Target, the flagellar protein FliT: MASGAKLLALYDAILAISQQMREHAQADEWDALVDKELERRQLVAALRTELEIAPSPLNPAEQTQSETTIKAILSLDEETRKLAERWMGELGEKLGSIKTSRRLQNTYLAP

Starting design, a 78-residue minibinder: EEEEEEEGSDEEEEREVRRLKRRIRSLAEGMSPDNRDFALELLEEAGNNLEVLKAVSEFVARIFVKEGAEEQPAVFKQ

The two are predicted to dock like this:
């Protein structure tokens, strides 16, 4: 497989997993979400290796496609991150009522 | 029923406690040093309390996902 095609395939696979992760976050399915993040990290590691071997193997059209895919991934990740942050406040209050560390309260319960 | 409930509950609780601790440690190893230490602190404070471990696991899972969303974009900016 040509280096550019392999890179684009990795971006597409990461996008697909990121979409599933956002869906899991919306459905409050955090165990499934964590499992998908672990899968995504393997793909990102492969991506990092490919970029080290052949940095910038893409022609202009492939570069534009990758940028579009990357923007979609980043948008999905931002949405997933916000969903994670929203629930952390509620969980932190629950943990605080059970007498947990001051670091939990200062780091995650304060705005 | 009483025999089954007591024995099954203790064994199931012990297995779930071990499962949750393993899960929390695994997630922590995938985090930045600061958040890893924080997650392990929460784990230590939870001890063997199943209810607290469940809450810690949910909280740590969200930290793990949040960091993943923040770290992976850095690869794209190289």
């Amino acid at each position: 497989m040509a280096s550019g095609a392999k890179l684009l395939a990795l971006y597409d696979a990461i996008l697909a997993i990121s979409q599933q992760m956002r869906e899991h976050a919306q459905a409050d399915e955090w165990d499934a979400l964590v499992d998908k993040e672990l899968e995504r990290r393997q793909l990102v590691a492969a991506l990092r290796t490919e970029l080290e071997i052949a940095p910038s193997p893409l022609n202009p059209a492939e570069q534009t496609q990758s940028e579009t895919t990357i923007k979609a991934i980043l948008s999905l990740d931002e949405e997933t991150r916000k969903l994670a942050e929203r629930w952390m406040g509620e969980l932190g209050e629950k943990l605080g009522s059970i007498k947990t560390s001051r670091r939990l309260q200062n780091t995650y319960l304060a705005p | 029923e009483e025999e089954e409930e007591e024995e099954g509950s203790d064994e199931e609780e012990e297995r779930e406690v071990r499962r949750l601790k393993r899960r929390i440690r695994s997630l922590a190893e995938g985090m930045s040093p600061d958040n890893r230490d924080f997650a392990l602190e929460l784990l230590e404070e939870a001890g063997n309390n199943l209810e607290v471990l469940k809450a810690v696991s949910e909280f740590v899972a969200r930290i793990f996902v949040k960091e993943g969303a923040e770290e992976q974009p850095a690869v794209f900016k190289q």

The site lay along FliT's helices, where nonpolar residues such as Trp30, Val34, Leu74 and Leu95 sat among charged ones such as Asp31, Arg41 and Arg81. The binder met it mainly through its third helix. All structures and outcomes here are model predictions, plausible but unverified by experiment.

## Variant 1

The substitutions p.Ala69Ile and p.Glu70Asp lay in helix 3. Ala69 had only grazed FliT, and Glu70 had sat near the like-charged target Glu85. Following these changes, the binder was predicted to bind much more strongly, and both were kept. Ile69 packed against target Asp77, Thr80 and Arg81, while Asp70 formed a salt bridge with Arg81. Fuller packing and better charge pairing may both have contributed.

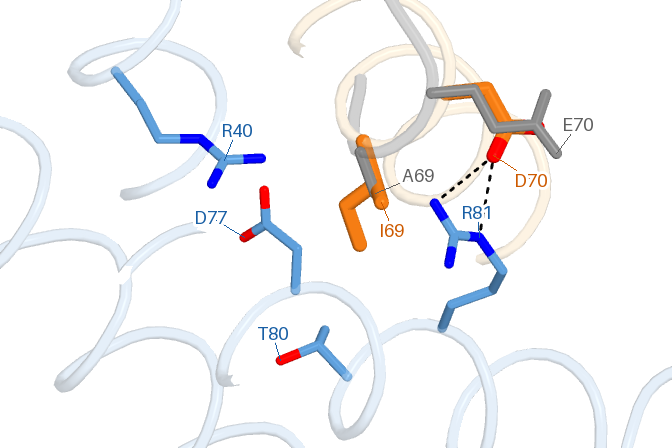
p.Ala69Ile and p.Glu70Asp near Arg40, Asp77, Thr80 and Arg81, with old side chains gray, new ones orange and target residues blue. The close-ups each come from a single predicted structure, whose polar contacts are dashed; the text goes by what most predictions agree on, which may be fewer bonds.

## Variant 2

Next came p.Ala55Phe and p.Phe64Ser. Ala55 had touched target Leu95, and Phe64 had covered target Val34, Glu37, Leu38 and Arg41. In the model, the pair appeared neutral and was not retained. Phe55 also reached FliT's Lys94 and Ile98, whereas Ser64 made little contact. A gain may have offset a loss, or neither mattered much.

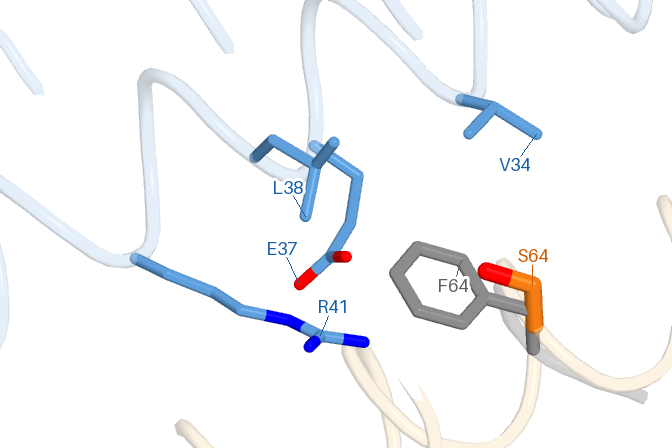
p.Phe64Ser beside target Val34, Glu37, Leu38 and Arg41.

## Variant 3

The substitution p.Pro73Lys replaced a helix 3 proline that had brushed target Leu74. Relative to the best design so far, predicted binding improved, and it was carried forward. Lys73 packed on Leu74 and paired with target Glu78, despite the nearby positive Arg81. Removing proline probably also steadied the helix.

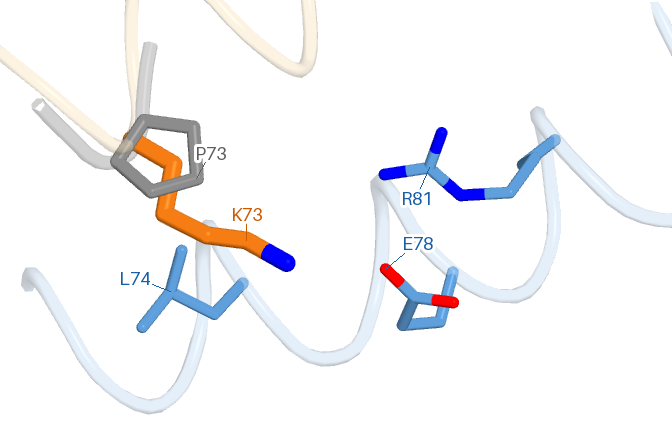
p.Pro73Lys with target Leu74, Glu78 and Arg81.

## Variant 4

The loop substitution p.Asn49Asp altered a residue with no persistent target contact. The change was neutral for computed binding and was set aside. Asp49 did not engage FliT either, so its charge presumably had no partner.

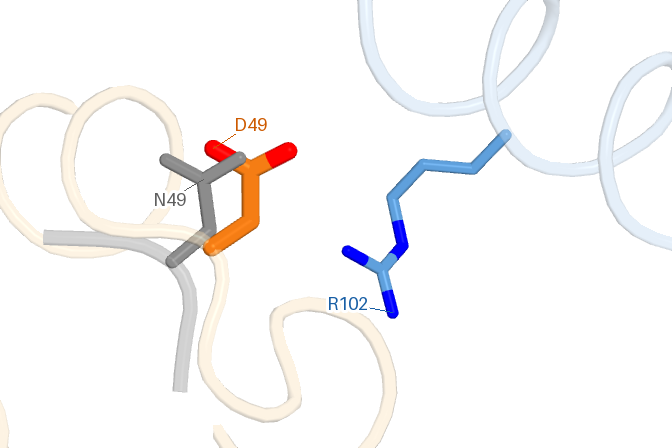
p.Asn49Asp and target Arg102.

## Variant 5

With p.Glu67Lys, a charge was reversed in helix 3, where Glu67 had skimmed target Arg41. Afterwards the binder was expected to bind about as strongly as before, and Glu67 stayed. Lys67 was similarly peripheral, suggesting that charge mattered little here.

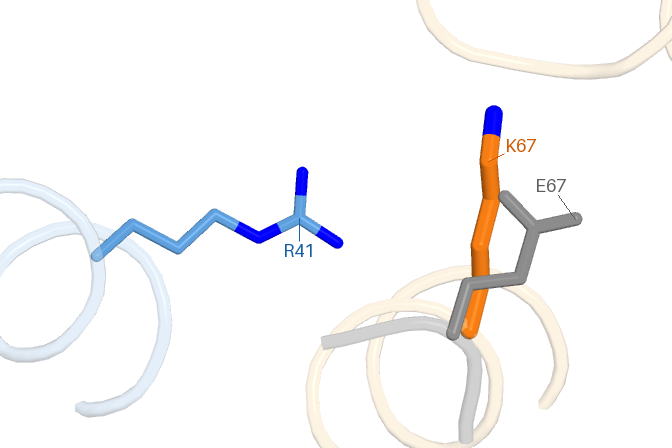
p.Glu67Lys beside target Arg41.

## Variant 6

This variant combined p.Phe76Met and p.Gln78Glu. Phe76 had occupied a hydrophobic pocket of target Tyr11, Leu47, Ile70, Ile73 and Leu74, while loop residue Gln78 had grazed target Arg48 and Leu51. The pair appeared to compromise modelled binding severely and was dropped. Met76 gained target Ile14 but lost Leu74, Glu78 only brushed Leu51, and binder Lys73 lost its salt bridge. Flexible methionine may have fitted poorly, though the added acid could share responsibility.

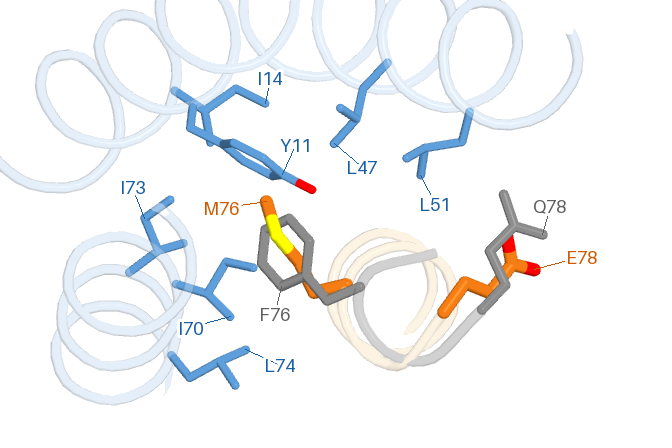
p.Phe76Met and p.Gln78Glu among target Tyr11, Ile14, Leu47, Leu51, Ile70, Ile73 and Leu74.

## Variant 7

Helix 3 received p.Lys66Arg and p.Gly68Ala. Lys66 had packed on target Arg81, Ala84 and Glu85, forming a salt bridge with the last; Gly68 had hardly touched FliT. Predicted binding persisted essentially unchanged, and neither was adopted. Arg66 reached target Met88 but lost the bridge and sat near like-charged Arg81, while Ala68 met target Glu37. These shifts perhaps cancelled.

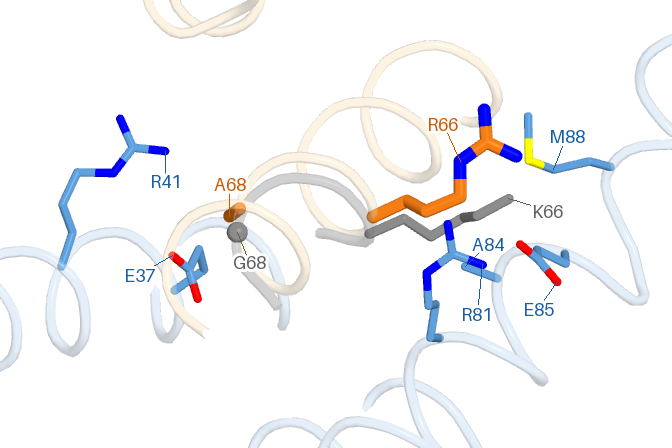
p.Lys66Arg and p.Gly68Ala with target Glu37, Arg81, Glu85 and Met88.

## Variant 8

The substitutions were p.Glu41Ile in helix 2 and p.Val52Ala in helix 3. Glu41 had hydrogen-bonded to target Ser101, and Val52 had rested on target Ile98. The changes hurt computed binding and were discarded. Ile41 found no stable partner, Ala52 made only glancing contact, and binder Phe38 left target Arg103 and Leu104. The lost polar contact, thinner packing or both could have been responsible.

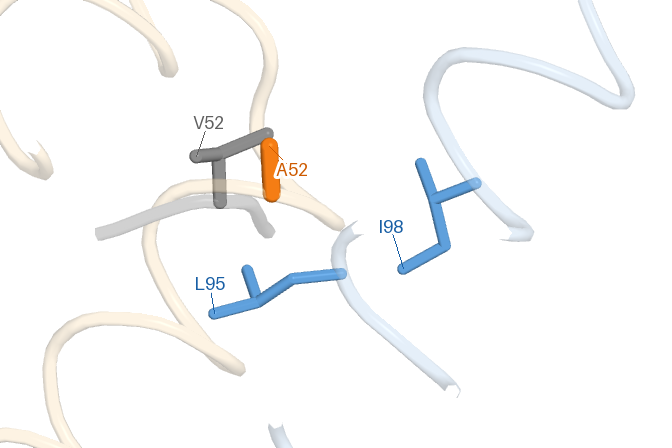
p.Val52Ala near target Leu95 and Ile98.

## Variant 9

Here p.Glu41Leu accompanied p.Phe76Glu, replacing the partner of target Ser101 and the ring in FliT's Tyr11 pocket. Following these substitutions, the binder was predicted to bind far more weakly, and neither was kept. Leu41 made no lasting contact, and Glu76 retained only target Ile70. A carboxylate is costly to bury among nonpolar residues, making it the likelier cause, although it was not tested alone.

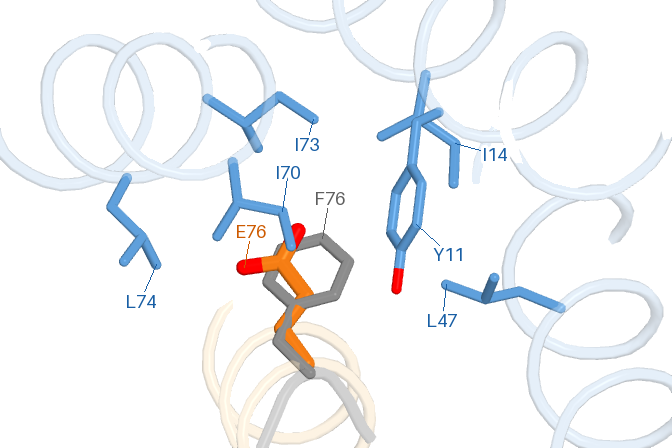
p.Phe76Glu among target Tyr11, Leu47, Ile70, Ile73 and Leu74.

## Variant 10

This variant paired p.Arg23Asp with p.Phe76Pro. Arg23, in helix 1, had packed on target Val34 and bridged to target Asp35; Phe76 had filled its pocket. In the model, the pair appeared to weaken binding greatly and was rejected. Asp23 lost contact, plausibly repelled by the acidic patch. Pro76 made a backbone hydrogen bond to target Tyr11 and lay against Leu47, Arg48 and Leu51, abandoning Ile70, Ile73 and Leu74. Either loss could have been costly.

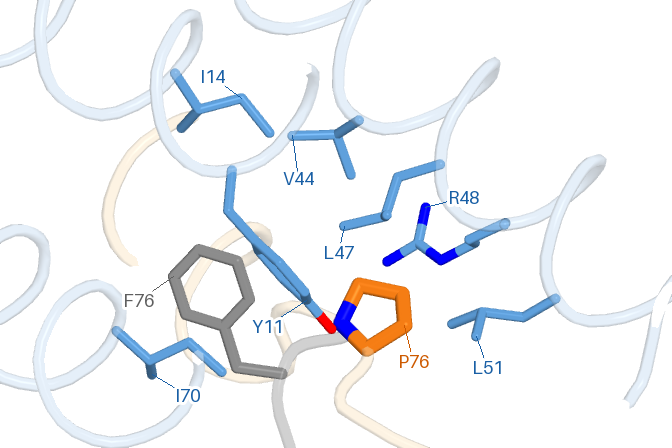
p.Phe76Pro with target Tyr11, Leu47, Arg48, Leu51 and Ile70.

## Variant 11

The substitution p.Glu67Pro revisited the residue that had skimmed target Arg41. Against the best design so far, expected binding deteriorated sharply, and Glu67 remained. Pro67 was equally peripheral, but binder Val65 left target Trp30 and binder Lys66 left target Arg81. Since lysine had been tolerated, proline probably distorted the helix.

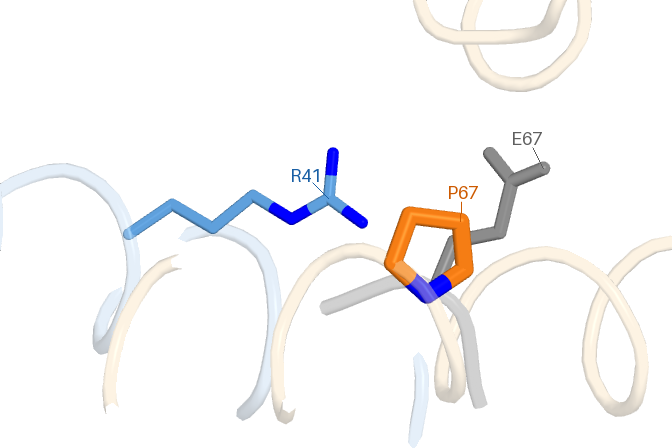
p.Glu67Pro beside target Arg41.

## Variant 12

Helix 3 received p.Ala61Lys and p.Gln72Leu. Ala61 had grazed target Trp30 and Val34; Gln72 had packed on target Arg40 and Val44 and hydrogen-bonded to Arg40 and Asp77. The changes helped predicted binding, and both were carried forward. Lys61 lay along Trp30 and Val34 and paired with target Asp31, which binder Arg19 released. Leu72 kept the packing without the hydrogen bonds. Lysine's greasy stem and charged tip seemed well matched to this patch, and leucine may have been easier to bury, but their effects were not separated.

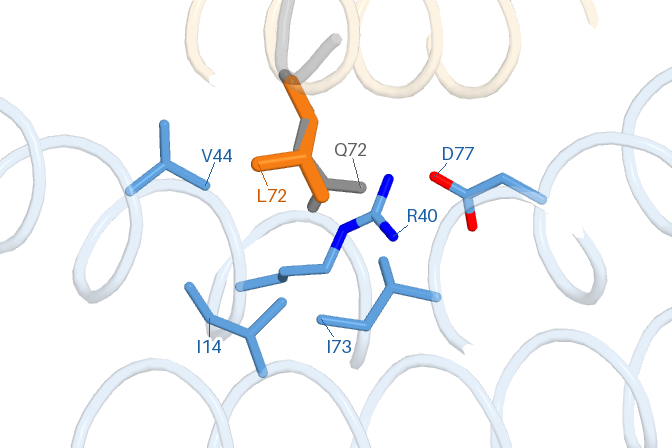
p.Gln72Leu with target Arg40, Val44 and Asp77.

## Variant 13

Next were p.Gly30Leu and p.Phe59Gln. Gly30, in helix 1, had made a backbone hydrogen bond to target Arg41, and Phe59 had covered target Met88, Leu91 and Leu95. With both substitutions, the binder was computed to bind more weakly, so they were dropped. Leu30 preserved the bond, but Gln59 held only Leu95, and binder Arg62 lost its bridge to target Asp28. Placing a polar amide on this nonpolar surface was the more likely cause.

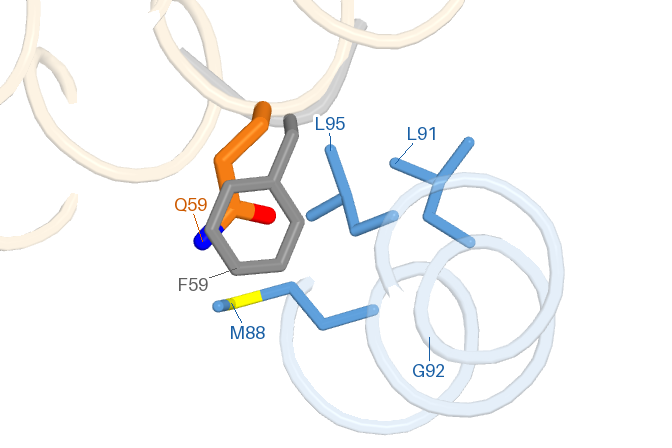
p.Phe59Gln against target Met88, Leu91, Gly92 and Leu95.

## Variant 14

This variant combined p.Ala55Val and p.Phe76Leu. Ala55 had brushed target Leu91 and Leu95, and Phe76 had contacted target Tyr11, Ile70, Ile73 and Leu74. The pair appeared neutral in the prediction and was not adopted. Val55 packed on FliT's Leu91, Lys94 and Leu95, and Leu76 kept the ring's partners. Unlike methionine, glutamate and proline, leucine still reached Leu74, suggesting that hydrophobic fit mattered more than aromaticity.

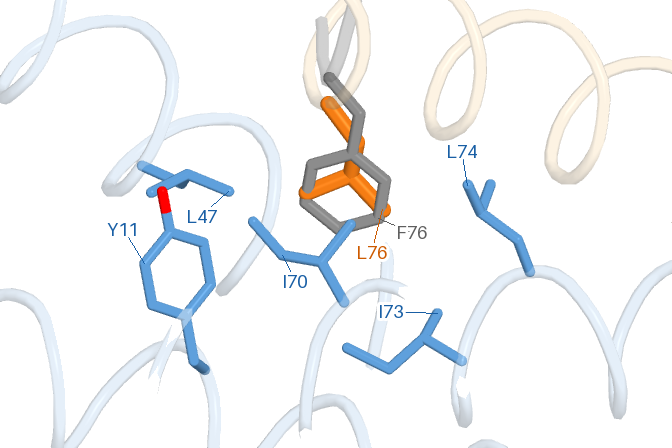
p.Phe76Leu among target Tyr11, Ile70, Ile73 and Leu74.

## Variant 15

Here p.Ala55Val came with p.Val65Ile. Ala55 had only skimmed FliT, while Val65 had packed on target Trp30 and Leu33. Modelled binding held steady, and the best design so far stood. Val55 met target Lys94 and Leu95, and Ile65 added target Val34 and Glu37. The extra contacts did not explain the flat result.

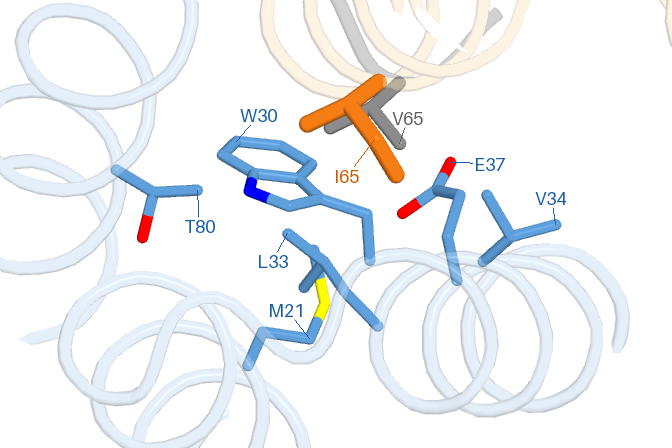
p.Val65Ile with target Trp30, Leu33, Val34 and Glu37.

## Variant 16

The substitutions p.Val52Ala and p.Ala55Val changed residues that had packed on target Ile98 and grazed target Leu95, respectively. They were neutral for predicted binding and were not kept. Ala52 still touched Ile98, and Val55 reached FliT's Lys94, Leu95 and Ile98. This hinted that losing Glu41 drove the decline in variant 8, unless Val55 compensated here.

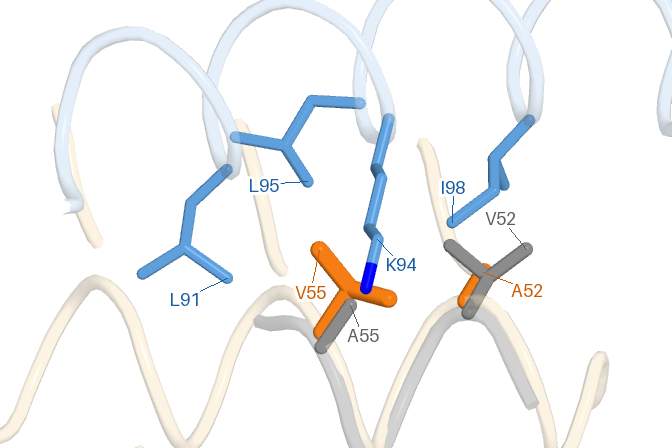
p.Val52Ala and p.Ala55Val near target Leu91, Lys94, Leu95 and Ile98.

## The resulting design

The best design was variant 12, carrying p.Ala61Lys, p.Ala69Ile, p.Glu70Asp, p.Gln72Leu and p.Pro73Lys. It had a confidently modelled interface and was predicted to bind far better than the start.

Final sequence: EEEEEEEGSDEEEEREVRRLKRRIRSLAEGMSPDNRDFALELLEEAGNNLEVLKAVSEFVKRIFVKEGIDELKAVFKQ

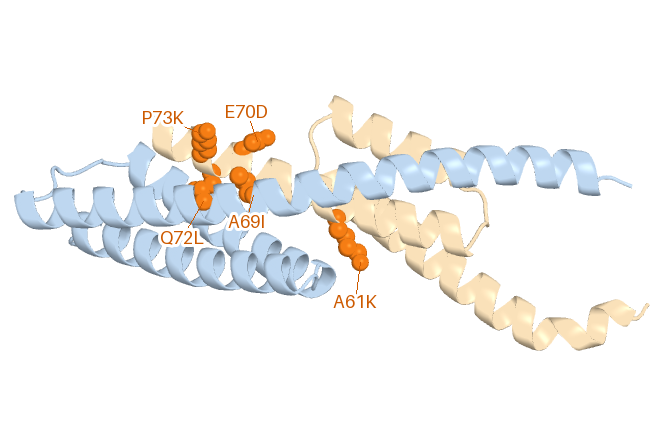
The final complex, with FliT pale blue, the binder pale orange and side chains that differ from the start as orange spheres.

The predictions favored an unbroken third helix presenting nonpolar side chains: phenylalanine or leucine at 76 for FliT's Tyr11 pocket, phenylalanine at 59 against its Met88, Leu91 and Leu95, and valine or isoleucine at 65 against its Trp30. Binder Ile69 and Leu72 extended this face, though each arrived alongside another substitution.

Around it, the favored design paired binder Lys61 and Arg23 with target Asp31, Arg62 with target Asp28, Lys66 with target Glu85, and Asp70 with target Arg81. Lysine outperformed proline at 73, although its salt bridge was absent from the final model. Extra bulk at 55 or 65 brought no evident gain. The predictions argued against proline at 67 and, less cleanly because the substitutions were paired, against methionine, glutamate or proline at 76, glutamine at 59, aspartate at 23 and nonpolar replacements for binder Glu41.